The nanobody covered a patch of bacterial aspartate 1-decarboxylase built around a loop rich in proline and alanine. This largely nonpolar loop was flanked by two arginines, one on a helix and one on a strand.

Target sequence: MLRTLLKAKLRGGRLTGTELHYEGSIAIDRRLMEAADILAGEQVHVLNLSNGSRLITYAIPAPAASGALALRGAAARLGQTGDEVILLTYAQVDDLEARSFRSRVVHLGKHNRLAGKTPKRKA

Starting nanobody: EVQLQASGGGLVQAGGSLRLSCAASRSISSFVYMGWYRQAPGKQRELVASIDNDGFKIYPDSVKGRFAISRDNAENTVYLQMNSLKPEDTAVYYCNTLTRRQREFWGQGTQVTVSS

A model of the two together, with the target as the first chain:
Amino acid sequence: MLRTLLKAKLRGGRLTGTELHYEGSIAIDRRLMEAADILAGEQVHVLNLSNGSRLITYAIPAPAASGALALRGAAARLGQTGDEVILLTYAQVDDLEARSFRSRVVHLGKHNRLAGKTPKRKA
Amino acid sequence: EVQLQASGGGLVQAGGSLRLSCAASRSISSFVYMGWYRQAPGKQRELVASIDNDGFKIYPDSVKGRFAISRDNAENTVYLQMNSLKPEDTAVYYCNTLTRRQREFWGQGTQVTVSS
Repeated sequence: MLRTLLKAKLRGGRLTGTELHYEGSIAIDRRLMEAADILAGEQVHVLNLSNGSRLITYAIPAPAASGALALRGAAARLGQTGDEVILLTYAQVDDLEARSFRSRVVHLGKHNRLAGKTPKRKA
Repeated sequence: EVQLQASGGGLVQAGGSLRLSCAASRSISSFVYMGWYRQAPGKQRELVASIDNDGFKIYPDSVKGRFAISRDNAENTVYLQMNSLKPEDTAVYYCNTLTRRQREFWGQGTQVTVSS
């Protein structure tokens, strides 16, 4: 039996652009893709916290450390620059592997930069 | 395997312009994107412009409206036109590319110095 499990989640991101007249996708800073183990062409769900929409598209790499999270093509109709978004990817995993499968959660800070993996500890 | 040669840096007064060039050893139409980064002493390297195979361009807010990236596929060269330069634009500028195999290559840096 295959289960569809959350593979990766990018939290705290903000859209950096929209462009209707390009090939449809979401352009994602490749540092973020590498941190979340997202491959070029992989299916991505974009949850828009600013307007409540959810869309499904695919990832294209944007330059590393660009902070890019840009909706292109038809997806551009479902957001605008500055919108807060969550990106999700899923995997189909067989039942045995699912018991040890671990999702990856990536936290984004200012300018969509990778935030520290360990939460800041306070004395 | 990919060689990138950056040129065009120099000393310029604030408000001036420079044009950087990045010549590639292979056809640039085969790259996923080409771009320019800069790094000032003690700071992290940051993107200043990129252009992908579809012609989609990315600029950070710090240079938007002042810098323009373009490419010439016949010359295998990407250009960065830098206008209205400010002292904070002073840095070593590097061009880079991402290939379809997800391999990143970097050119040698070219120094840009903007005096006030």

All structures and binding effects described here were computed, and none was measured in a laboratory. Residues are numbered sequentially along each chain, not by an antibody scheme.

At the start, binder V32, Y33, Y37, L47, S50 and L98 met the target stretch from P61 to S66. In CDR2, D52 and D54 formed salt bridges with target R72, against which binder F56 also rested. In CDR3, E104 paired with target R30. Each mutant was made from, and compared with, the best design so far, called the reference.

## Mutant 1: S50->D

With S50->D in CDR2, predicted affinity fell. The aspartate lay against target P63 as the serine had, while binder Y33 lost contact with target R30. A carboxylate beside a nonpolar proline ring probably gave up water without gaining a partner.

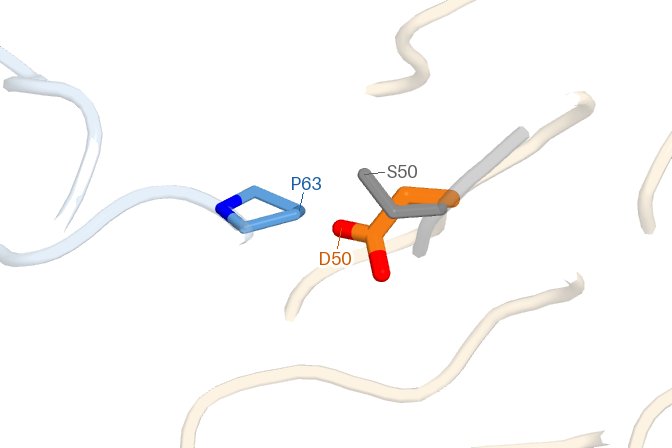
S50->D beside target P63, with the old side chain in gray, the new one in orange and the target in blue. The close-ups each come from a single predicted structure, whose polar contacts are dashed; the text counts only contacts that most of the models share.

## Mutant 2: I58->Y

The CDR2 replacement I58->Y came out behind in the prediction. Isoleucine had grazed target A62, P63 and A68, whereas tyrosine settled against target S66, and binder F56 lost contact with target Y22. The larger ring apparently fitted poorly in these surroundings.

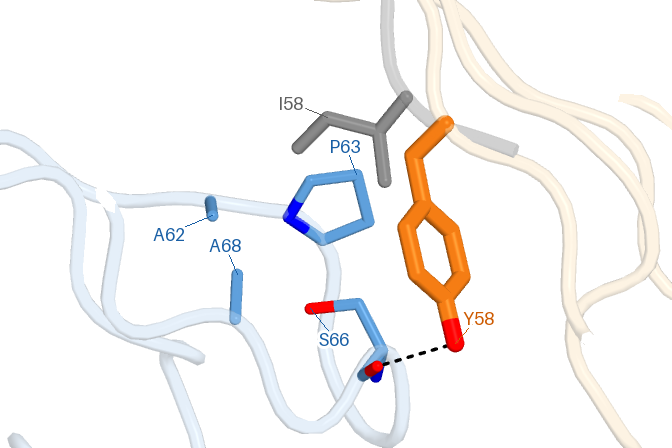
I58->Y with target A62, P63, S66 and A68.

## Mutant 3: Y33->E/D54->N/Q102->I

Predicted binding was far weaker for Y33->E/D54->N/Q102->I, which altered all three CDRs. In the reference, Y33 had lain across target R30, P61, A62 and P63, D54 had paired with target R72, and Q102 had made only glancing contact. The mutant could not be placed reliably on the target, and the loss could not be assigned to one replacement.

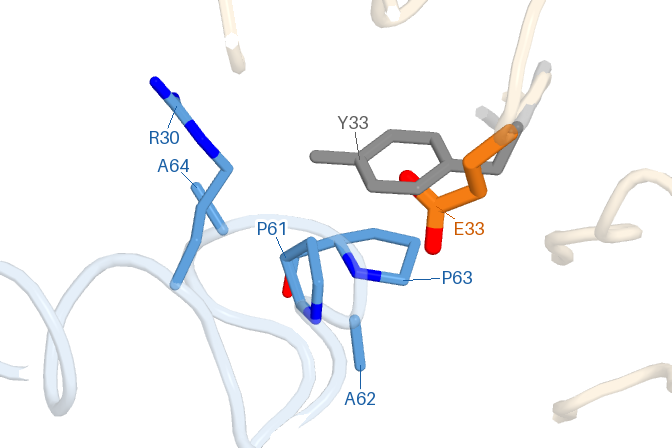
Y33->E laid onto the earlier design's pose, with target R30 and P61 to A64.

## Mutant 4: S50->D/D52->A/G55->P

The CDR2 combination S50->D/D52->A/G55->P was computed to be highly unfavorable. No dependable binding geometry emerged. The replacements put a charge beside target P63, removed a salt-bridge partner of target R72 and restricted the binder's backbone near target Y22, any of which may have contributed.

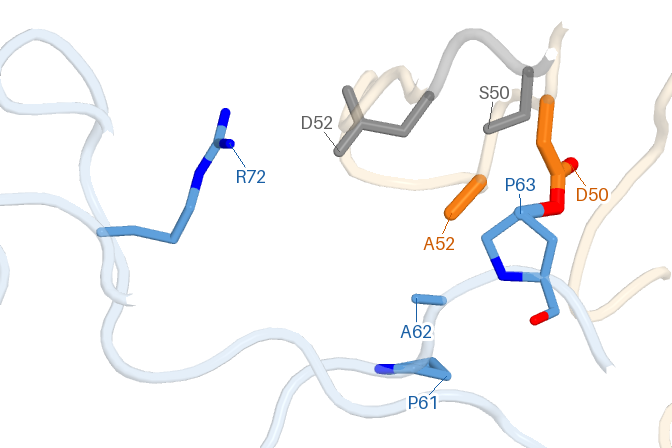
S50->D/D52->A with target P61, A62, P63 and R72.

## Mutant 5: Y33->G

Predicted affinity fell sharply with Y33->G in CDR1. Glycine left no side chain to cover target R30 and P61 to P63, and the nanobody's position became uncertain. This single replacement suggested that the tyrosine anchored the interface, although added backbone flexibility may also have mattered.

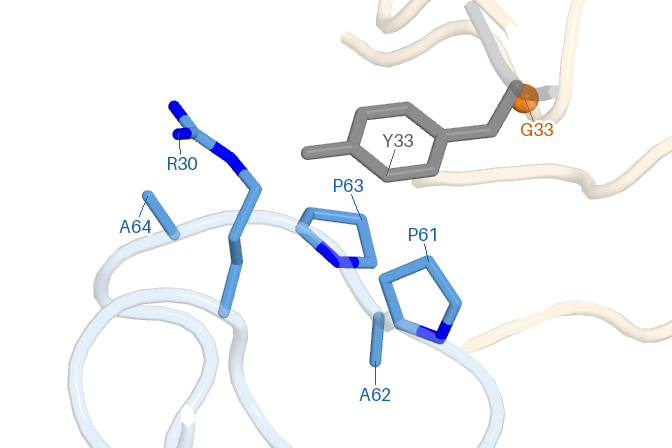
Y33->G with target R30 and P61 to A64.

## Mutant 6: V32->F

V32->F in CDR1 came out ahead in the prediction and became the reference. Valine had touched only target P61, while phenylalanine also reached target A40. The wider nonpolar contact seemingly outweighed the loss of contact between binder Y33 and target R30.

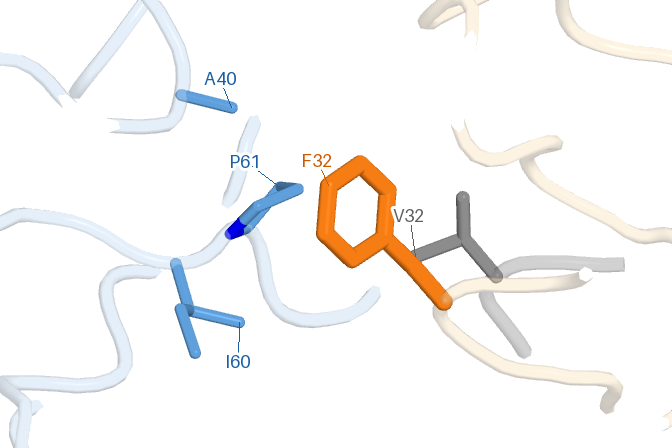
V32->F with target A40, I60 and P61.

## Mutant 7: F32->Y/S50->G/E104->G

With F32->Y/S50->G/E104->G, predicted affinity rose, and all three replacements were carried forward. Y32 kept the ring contacts with target A40 and P61, G50 only brushed target P63, and G104 gave up the salt bridge to target R30. Elsewhere, binder Y33 regained target R30, and binder Q102 came to rest against target L39. The benefit may have lain in these adjustments by other residues, but no replacement could be credited from this mutant alone.

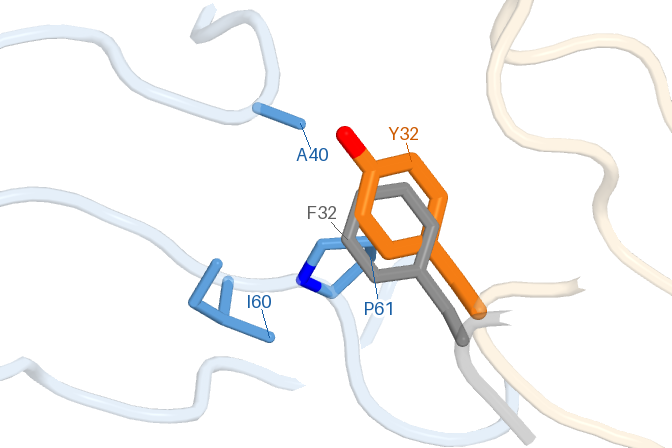
F32->Y with target A40, I60 and P61.

## Mutant 8: G104->D

G104->D in CDR3 left predicted binding essentially unchanged, so the reference was retained. Glycine had made no lasting contact, and the aspartate sat near the like charge of target E34 without forming a salt bridge. Any repulsion was apparently mild.

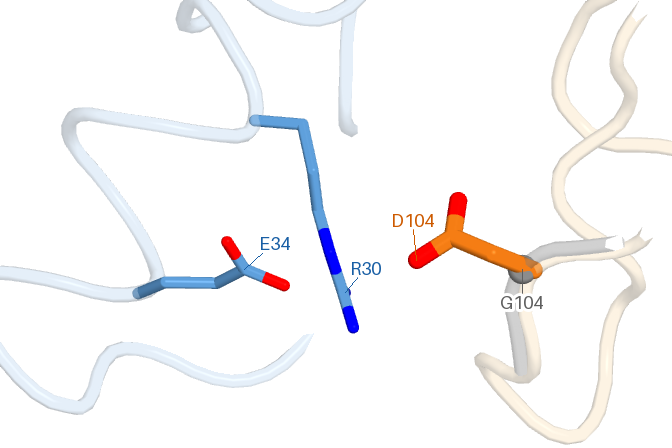
G104->D with target R30 and E34.

## Mutant 9: Y32->Q/F56->Q/I58->Q

The Y32->Q/F56->Q/I58->Q mutant was expected to be a much weaker binder. Y32 had covered target A40 and P61, F56 had leaned on target E19 and R72, and I58 had met target S66. With flexible, polar glutamines at all three positions, no convincing complex was obtained, plausibly because too much packing surface was removed at once.

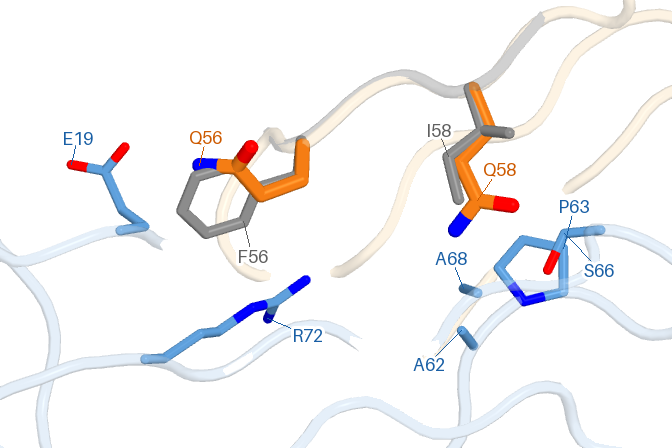
F56->Q/I58->Q laid onto the earlier design's pose, with target E19, A62, P63, S66, A68 and R72.

## Mutant 10: D54->S/Q102->M/G104->D

D54->S/Q102->M/G104->D came out about level in the prediction and was not kept. S54 still touched target Y22 but lacked the salt bridge to target R72. Q102 had hydrogen-bonded to target R30 and the A40 backbone, whereas M102 only skimmed that area. D104 gained a salt bridge to target R30, close to the like charge of target E34. Gains and losses may have cancelled, or each may have been small.

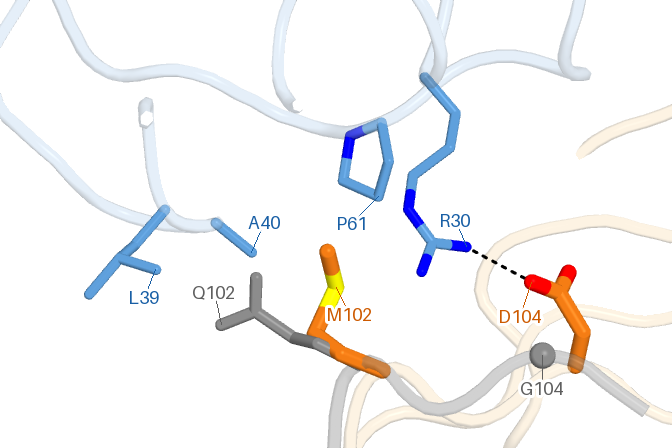
Q102->M/G104->D with target R30, L39, A40 and P61.

## Mutant 11: Y33->E/Q102->G/G104->E

Predicted binding was weaker with Y33->E/Q102->G/G104->E. Both glutamates formed salt bridges to target R30, E104 also paired with target R31, and binder N96 gained a hydrogen bond to target R30. However, E33 lacked the tyrosine's contact with target P61, and G102 lost the glutamine's packing and hydrogen bonds. The new charge pairs, which must compete with water, probably failed to repay those losses.

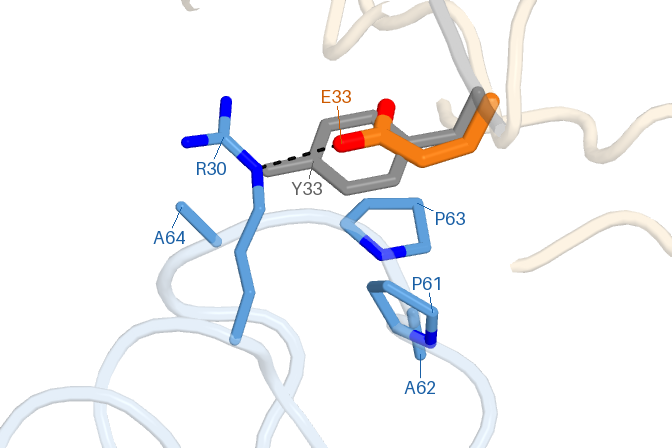
Y33->E with target R30 and P61 to A64.

## Mutant 12: I58->Y

Made on the current reference, I58->Y was computed to be favorable and was adopted. Isoleucine had rested on target S66, while tyrosine now lay against target A62, P63 and A68 and hydrogen-bonded to target R72. The same replacement had come out behind in mutant 2, before positions 32, 50 and 104 changed. Glycine at binder position 50 may have opened room beside target P63, although this was not tested separately.

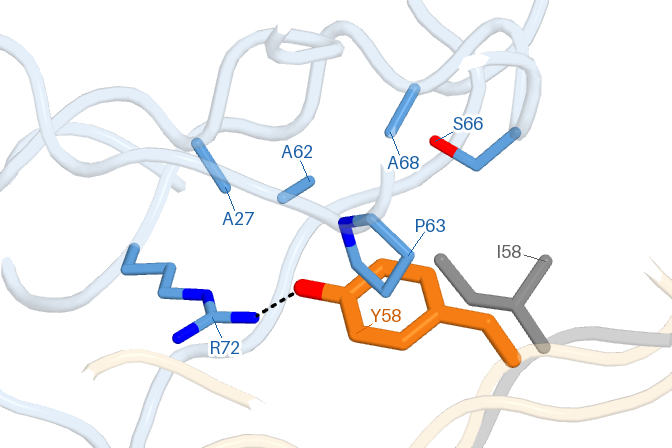
I58->Y with target A27, A62, P63, S66, A68 and R72.

## Mutant 13: Y32->F

Predicted affinity held about steady with Y32->F, and the reference kept its tyrosine. Either ring covered target A40 and P61, though binder Y37 lost its packing against target A64 in the mutant. The hydroxyl at position 32 therefore appeared dispensable.

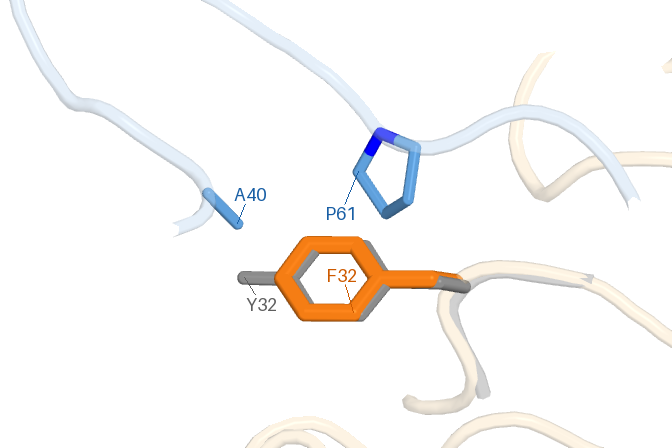
Y32->F with target A40 and P61.

## Mutant 14: G50->D

G50->D came out far behind in the prediction. Glycine had scarcely reached target P63, and with aspartate the nanobody had no well-defined placement. As in mutant 1, a charge seemed ill suited here, and crowding against binder Y58 might explain the larger penalty.

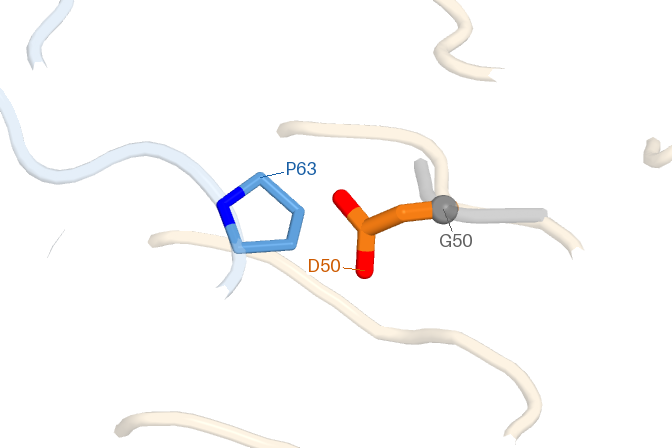
G50->D beside target P63.

## Mutant 15: Y58->L

The Y58->L mutant was expected to be a weaker binder. Leucine kept contact with target P63 but lost target A62 and A68, along with the hydrogen bond to target R72. Nonpolar character alone apparently could not replace the tyrosine's reach and hydroxyl.

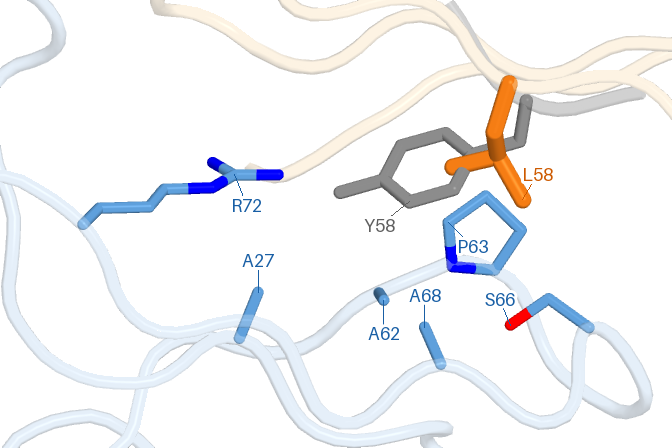
Y58->L with target A27, A62, P63, S66, A68 and R72.

## Mutant 16: F56->H

F56->H in CDR2 was computed to be roughly neutral and was not adopted. Histidine preserved the packing against target E19, Y22 and R72 and added hydrogen bonds to the glutamate and arginine. Those bonds may simply have replaced bonds to water.

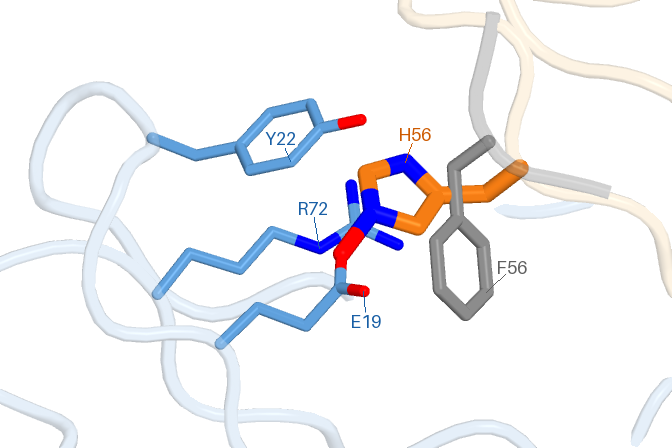
F56->H with target E19, Y22 and R72.

## Mutant 17: G55->E

With G55->E in CDR2, predicted binding stayed much the same, and the reference stood. Glycine had lightly touched target Y22, while glutamate made no persistent contact, presumably because it faced the solvent.

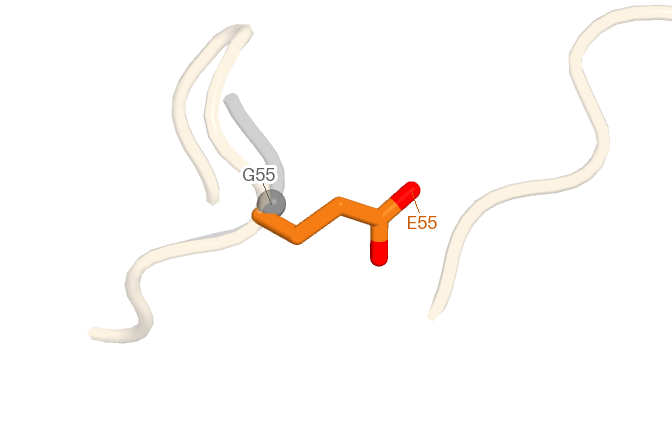
G55->E, with no target residue close enough to be drawn.

## The resulting design and the target's preferences

The best design was mutant 12, which differed from the start by V32->Y/S50->G/I58->Y/E104->G. Its predicted binding was far stronger than that of the starting nanobody, and its interface was modelled with confidence.

Final sequence: EVQLQASGGGLVQAGGSLRLSCAASRSISSFYYMGWYRQAPGKQRELVAGIDNDGFKYYPDSVKGRFAISRDNAENTVYLQMNSLKPEDTAVYYCNTLTRRQRGFWGQGTQVTVSS

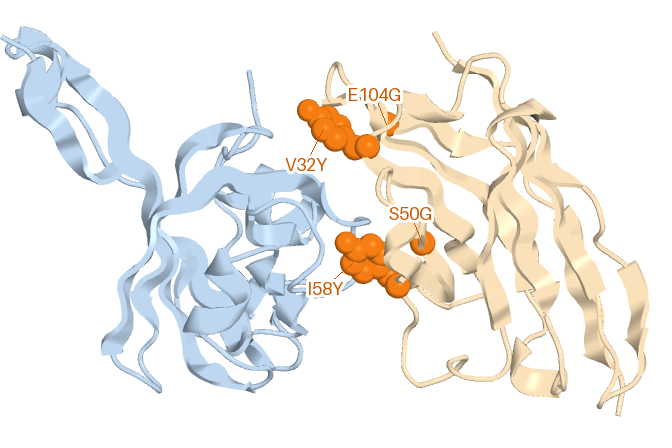
The whole final complex, with the target in pale blue, the binder in pale orange and the side chains that differ from the start as orange spheres.

The predictions favored aromatic rings spread over target P61, A62 and P63. Binder Y33 appeared central, and position 32 was served about equally by phenylalanine or tyrosine, both of which reached target A40. Tyrosine at binder position 58 linked the loop to target R72, but helped only in the background containing Y32, G50 and G104. A rejected replacement can thus deserve another test once its neighbors change.

Around this core, the best model paired binder D52 and D54 with target R72 and placed a ring at position 56, where histidine did about as well as phenylalanine. Binder Q102 hydrogen-bonded to target R30 and A40, though its contribution was never isolated. Binder Y37, L47 and L98 also lined the interface but were not varied.

The predictions argued against aspartate at binder position 50, against removing the ring at 33, and against giving up the tyrosine at 58 once it was seated. Added acidic residues at 55 or 104 brought no clear gain. Overall, they favored close aromatic packing on the target's proline and alanine surface, with a small uncharged residue at position 50, over further salt bridges at its edge.